Refining a minibinder against a Bacillota AAA domain protein

The surface this binder covers is mostly helical, a strip of leucines and valines bordered by charged and polar side chains. It belongs to an ATPase dynein-related AAA domain-containing protein from Bacillota. Every structure here is computed, and every outcome reflects a prediction about the interface, with no affinity measured.

Target sequence: MIIQRIVETVRDGQKSAERLVLLVGRPGSGKSKMLRELSTIRGWQYVNCRTFLTEELLEMVPKVRAQEASGIINKALEALKAEVIVLDDMQVLFAPVLQVDPLQLLKQLGRKFTIVAAWPGAFDGTNLSMAATGQPEPKVYDAKGLTIIQIE

Starting binder, 70 residues: SRHEIERLQREYFRTGSQEVFQQIAEVAARDLLSAKEIYDIAKDLLGEEIDLNEILIHSLRVWDEALKLN

Here is the predicted structure of the unmutated complex.
């Protein structure tokens, strides 16, 4: 049921300029299991962001990578030749040392690719949020115009 | 050396000491370690005990600091 809803949402958005679907849910809600199930669909490819970074980006310098990381990510995703990219394990993108806005990066990628991504934080119906290491309050992201499917 | 950075990384995850973190960065700068090398060493050492995302973020921080030293 939820898998079918995700697939239909992706299909309905094929002609949009920004093809990004965010999955939100509590820890233990089965997001990763669901993402792996989605990746069994022909043309849908699973990408673990942590593994991706260790294999593609860590040999680059963090200070230079802010500008080069986007280009490297684009090249690597193009090489997958996937119809839909299923992104999981995105917590590292929120680390301040990377000097990227994770939501803006996802939106930029969604203009070139079709993306289903597991949001690692929360959604309150209006705003997305993500806990920040060493900060007393989570960072809040404006969810206006985003396609969000809540899993539980 | 690898033994040196292993000891320091184990100590850092045990204590959170900024002095130890700085020592890790100094070793990484001295030995010209890449972020991937720092990550792989810490993952092999602590990967069953510490969340791999925390190890990755640590490795990026160490590498960023080591860059400032070079």
């Amino acid at each position: 049921m939820i898998i079918q809803r995700i697939v239909e949402t992706v299909r309905d958005g094929q002609k949009s300029a920004e093809r990004l679907v965010l999955l939100v849910g509590r820890p233990g809600s089965g997001k990763s299991k669901m993402l792996r199930e989605l990746s069994t669909i022909r043309g849908w490819q699973y990408v673990n962001c942590r593994t991706f970074l260790t294999e593609e980006l860590l040999e680059m310098v963090p200070k230079v990578r802010a500008q080069e990381a986007s280009g490297i990510i684009n090249k690597a995703l193009e090489a997958l030749k996937a119809e839909v990219i299923v992104l999981d394990d995105m917590q590292v993108l929120f680390a301040p040392v990377l000097q990227v806005d994770p939501l803006q990066l996802l939106k930029q990628l969604g203009r070139k690719f079709t993306i289903v991504a597991a949001w690692p934080g929360a959604f309150d119906g209006t705003n997305l949020s993500m806990a920040a290491t060493g900060q007393p309050e989570p960072k809040v992201y404006d969810a206006k115009g985003l396609t969000i499917i809540q899993i539980e | 050396s690898r033994h040196e950075i292993e000891r320091l990384q184990r100590e850092y995850f045990r204590t959170g000491s900024q002095e130890v973190f700085q020592q890790i960065a100094e070793v990484a700068a001295r030995d010209l370690l890449s972020a991937k090398e720092i990550y792989d060493i810490a993952k092999d050492l602590l990967g069953e005990e510490i969340d791999l995302n925390e190890i990755l973020i640590h490795s990026l921080r160490v590498w960023d600091e080591a860059l400032k030293l070079n």

From the binder's third helix, A35, K36 and Y39 gather around target L58. Along its fourth, L52 rests on target R50, N53 hydrogen-bonds to target D89, and L56, I57 and L60 cover target L58, V92, A95 and V97. Each round makes replacements in the best design so far, the template.

Round 1 brings Y39L, N53D and K68R, and the variant is predicted to bind more weakly. It has no reliable pose, so we can only reason from the template, where an aspartate at binder position 53 would face the like charge of target D89.

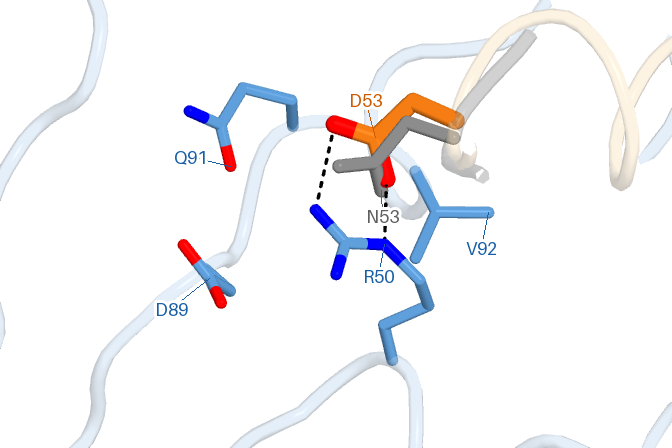
Binder N53D near target R50, D89, Q91 and V92, with the old side chain gray, the new one orange and target residues blue. Throughout, dashed lines are the polar contacts of just the one model drawn; a bond that most other predictions lack is treated as absent in the text.

With Y39S, I57M and L67V in round 2, predicted binding is far weaker. The binder cannot be placed with confidence, but serine would probably leave bare the parts of target T54 and L58 that tyrosine covers.

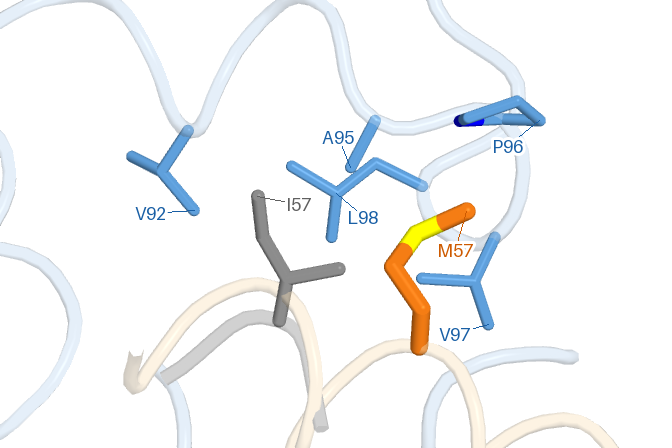
I57M, overlaid on the template's pose, near target V92, A95 and V97.

Round 3, K36L, L52V and D64K, is also predicted to bind far more weakly. All three original side chains touch the target, at L58, R50 and P62 respectively, and without a dependable pose the damage cannot be located.

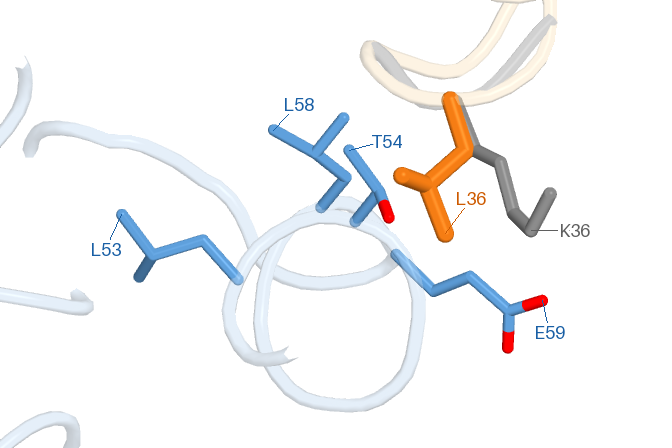
K36L, overlaid on the template's pose, near target T54, L58 and E59.

Round 4 introduces E19K, K36R and I50V, and the design is predicted to bind far more tightly. Arginine keeps the lysine's contact with target L58 and adds salt bridges to target E55 and E59, as suits its broad, positively charged tip. Elsewhere, binder E54 gains a hydrogen bond to target T133. Binder positions 19 and 50 make no lasting contact, so K36R is the likeliest cause, though it is never tested alone. All three replacements enter the template.

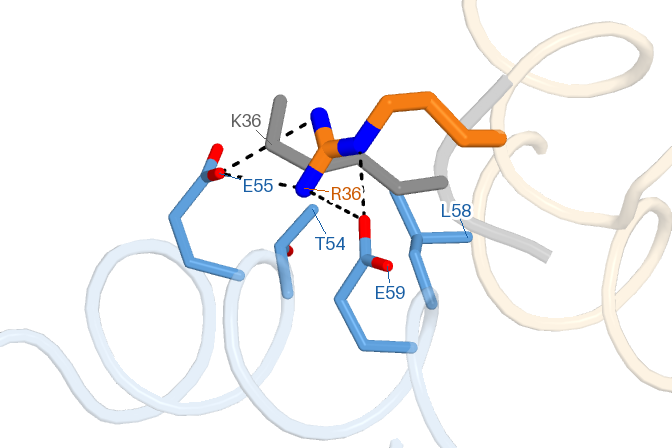
K36R beside target E55, L58 and E59.

In round 5, Y39F, L52M and L56Q sharply weaken predicted binding. Phenylalanine and methionine keep their predecessors' partners. Glutamine hydrogen-bonds to target T54 but lets go of target L58, suggesting that a polar bond is a poor trade for leucine's packing. Binder N53 also loses a hydrogen bond to target Q91.

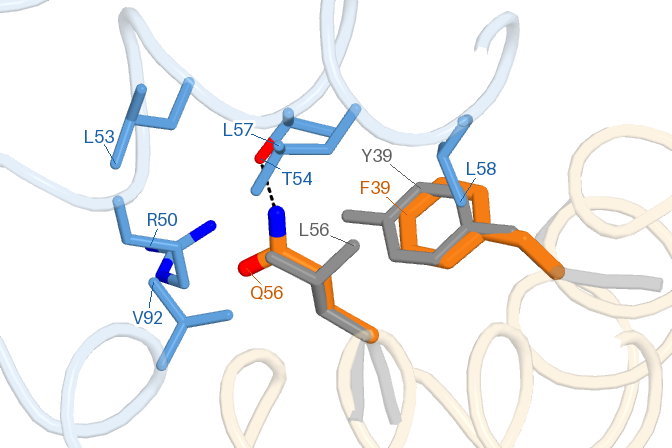
L56Q and Y39F with target T54, L58 and V92.

The round 6 variant, A35N, Y39L and N53I, is expected to bind much more weakly. Its pose is uncertain, but isoleucine cannot supply the hydrogen bonds that the asparagine makes to target D89 and Q91.

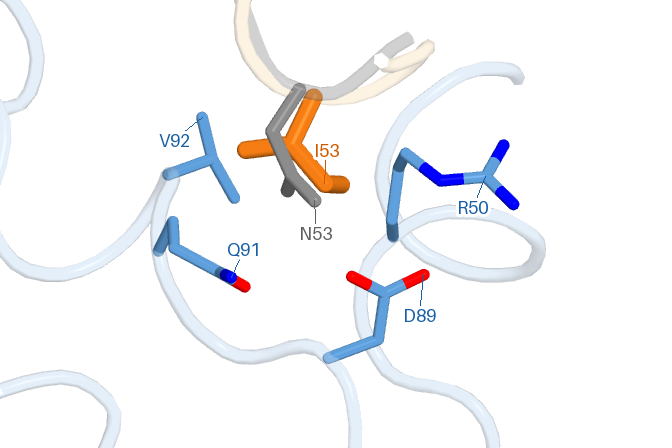
N53I, overlaid on the template's pose, near target R50, D89 and Q91.

Round 7 combines R36E, D51E and L56V and is predicted to bind far more weakly. No convincing complex emerges. Repulsion is a plausible contributor, since an acid replaces the arginine that pairs with target E55 and E59.

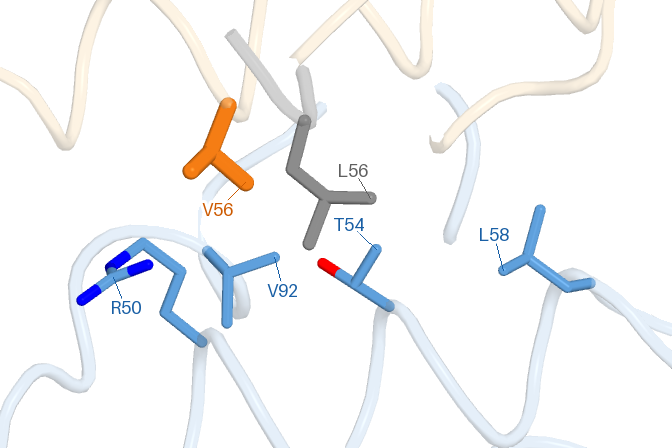
L56V with target R50, T54, L58 and V92.

For Y39E, N53D and L56S in round 8, the prediction is much weaker binding, again without a trustworthy pose. Two side chains covering target L58 give way to strongly polar ones, and an acid would sit beside target D89; either could be costly.

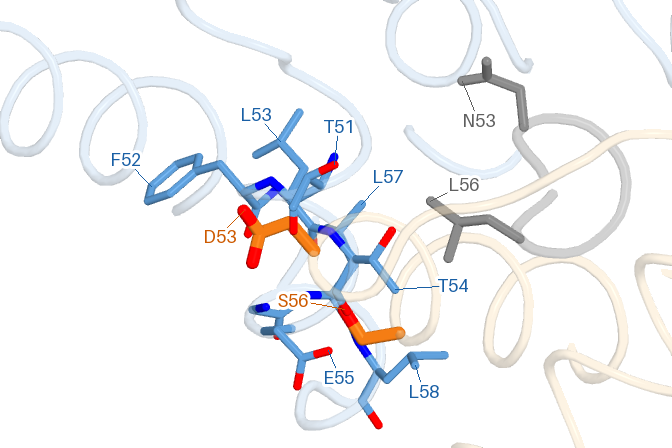
L56S and N53D, overlaid on the template's pose, with target T54, L57 and L58.

Round 9 tries Y39F, E54L and L56Q, and computed binding is far weaker. Positions 39 and 56 both lose target T54, and the glutamine again misses target L58. The new leucine only grazes target T133, to which the glutamate was hydrogen-bonded. Packing and polar contacts seem to suffer together.

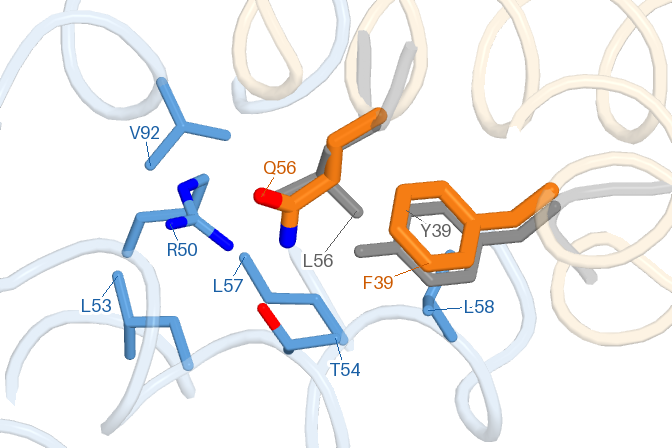
L56Q and Y39F with target R50, T54, L58 and V92.

Carrying Y39F, I57L and D64P, the round 10 design is predicted to bind far more weakly. Its placement is unresolved, but proline cannot keep the aspartate's salt bridge to target R65 and, lacking a backbone NH, may distort the fourth helix.

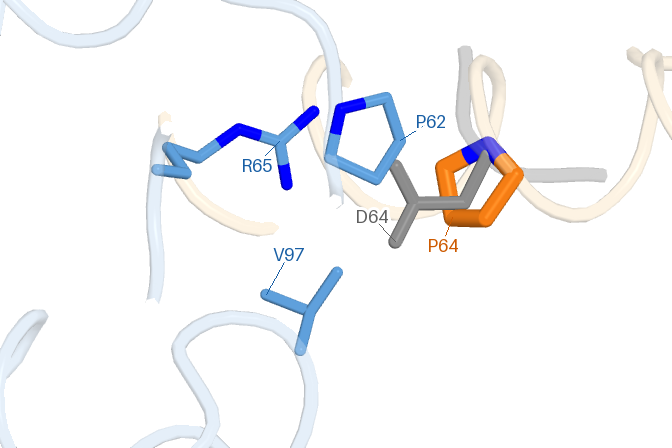
D64P, overlaid on the template's pose, near target P62, R65 and V97.

Round 11 makes N53Q, E54R and I57V, with much weaker binding predicted. There is no firm pose to inspect. Glutamine may be too long for the asparagine's hydrogen bonds, and valine too short to span target V92, A95 and T133.

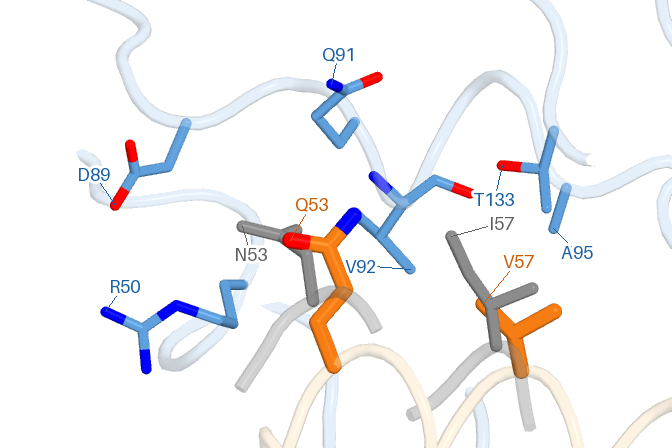
N53Q and I57V with target D89, Q91, V92, A95 and T133.

After R36Y, L60Y and W63R in round 12, the binder is expected to bind far more weakly. It finds no settled position. Tyrosine at 36 cannot form the arginine's salt bridges, and at 60 it may crowd target L57, R65 and V97.

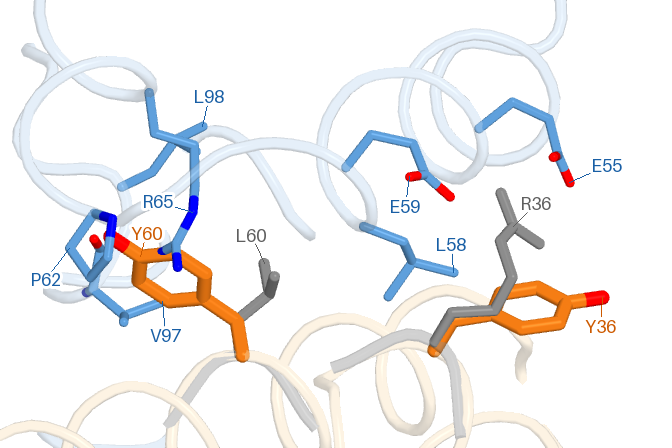
L60Y and R36Y, overlaid on the template's pose, near target E55, E59, R65 and V97.

Round 13 combines L32G, S34T and D40R and is predicted to bind more tightly. None of these positions holds a steady contact with the target before or after. Binder R36 gains a hydrogen bond to the backbone of target E55, so the third helix may sit a little differently, but the contacts do not show why. This design becomes the template.

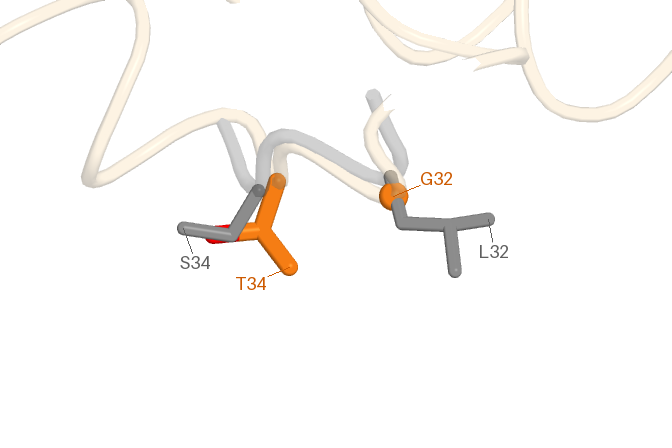
L32G and S34T, with no target residue near enough to draw.

In round 14, Y39E, L56V and I57V make predicted binding far weaker. Glutamate loses target T54, valine at 56 trades target L58 for R50, and valine at 57 keeps only target A95. The shorter side chains appear unable to span the hydrophobic strip.

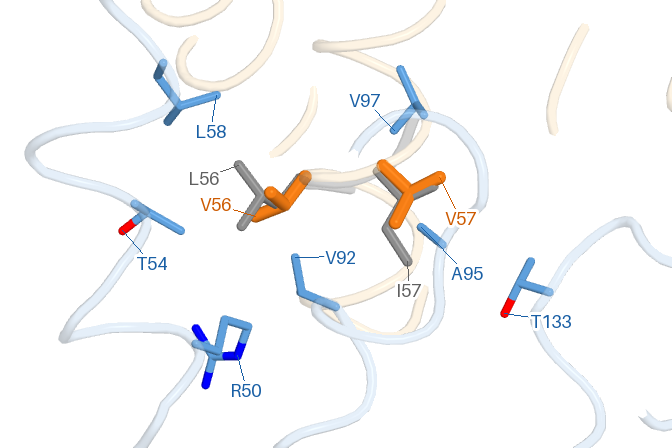
L56V and I57V with target R50, L58, V92 and A95.

Round 15, Y39L, D51T and E54R, is predicted to bind more weakly. Threonine removes an acid near target D89, which ought to help. But leucine no longer reaches target T54, arginine gives up the bond to target T133, and binder N53 parts from target Q91, apparently outweighing any relief.

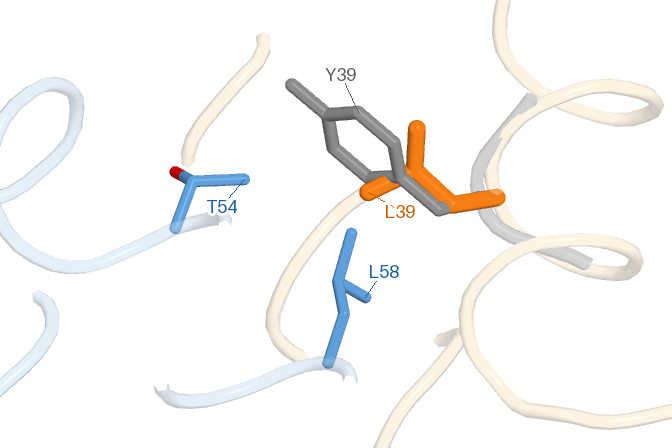
Y39L beside target T54 and L58.

With Y39F, L52A and L60V in round 16, modelled binding is much weaker. Phenylalanine and alanine keep the same partners, while valine loses target R65. Binder L56 slips off target V92, and binder R36 and E54 each lose a hydrogen bond, hinting that the smaller side chains shift the wider interface.

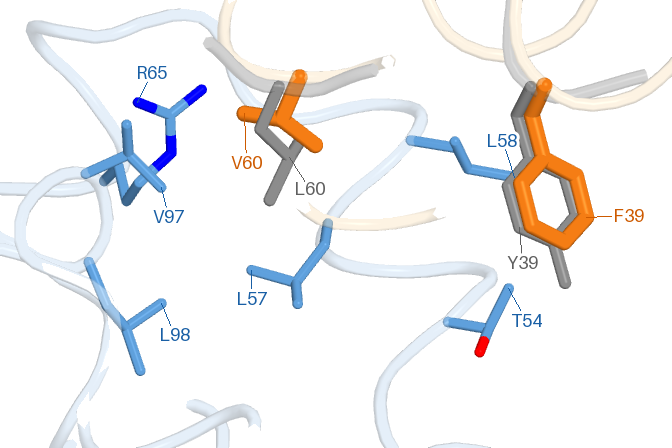
L60V and Y39F with target T54, L57, L58, R65 and V97.

Round 17 introduces A35I, I57F and L67K, and the variant is predicted to bind far more weakly. No reliable pose confirms it, but isoleucine may crowd target L58, and phenylalanine may be too bulky beside target V92 and A95.

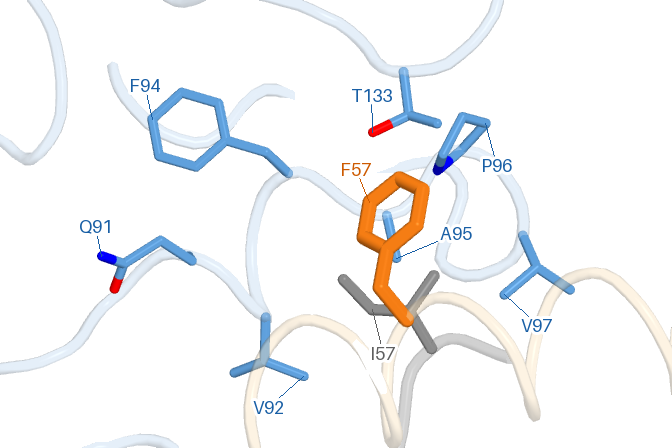
I57F with target V92, A95, V97 and T133.

The best design is therefore that of round 13. It carries E19K, L32G, S34T, K36R, D40R and I50V, has a confidently modelled interface, and is predicted to bind far more tightly than the starting binder.

Final sequence: SRHEIERLQREYFRTGSQKVFQQIAEVAARDGLTAREIYRIAKDLLGEEVDLNEILIHSLRVWDEALKLN

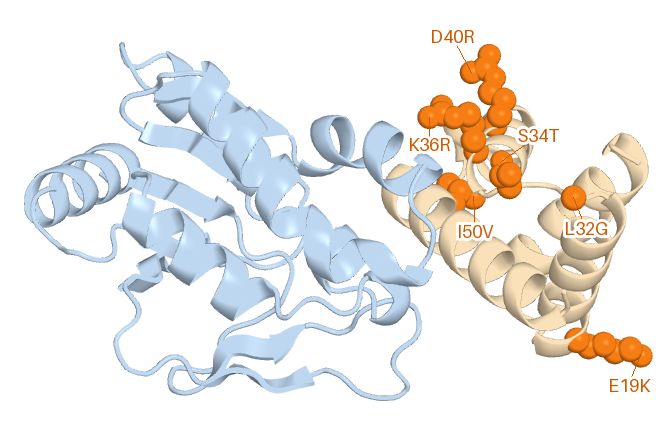
The final complex, target pale blue and binder pale orange, with side chains that differ from the start as orange spheres.

Because replacements always come in threes, preferences at single positions remain inferences. The predictions favor a closely fitted, largely hydrophobic centre: a small A35 and an aromatic Y39 against target L58, with binder L56, I57 and L60 spread over target L57, L58, V92, A95 and V97. Binder L52 lies on target R50 at one end, and binder W63 and L67 cover target E59 to P62 at the other.

Around that centre they favor matched polar partners: arginine at binder position 36 for target E55 and E59, asparagine at 53 for target D89 and Q91, glutamate at 54 for target T133, and aspartate at 64 for target R65. They argue against shorter or polar side chains at binder position 56, reshaping 57 or 60, giving up the tyrosine at 39, setting acids at 36 or 53 against the target's own, and putting proline in the fourth helix.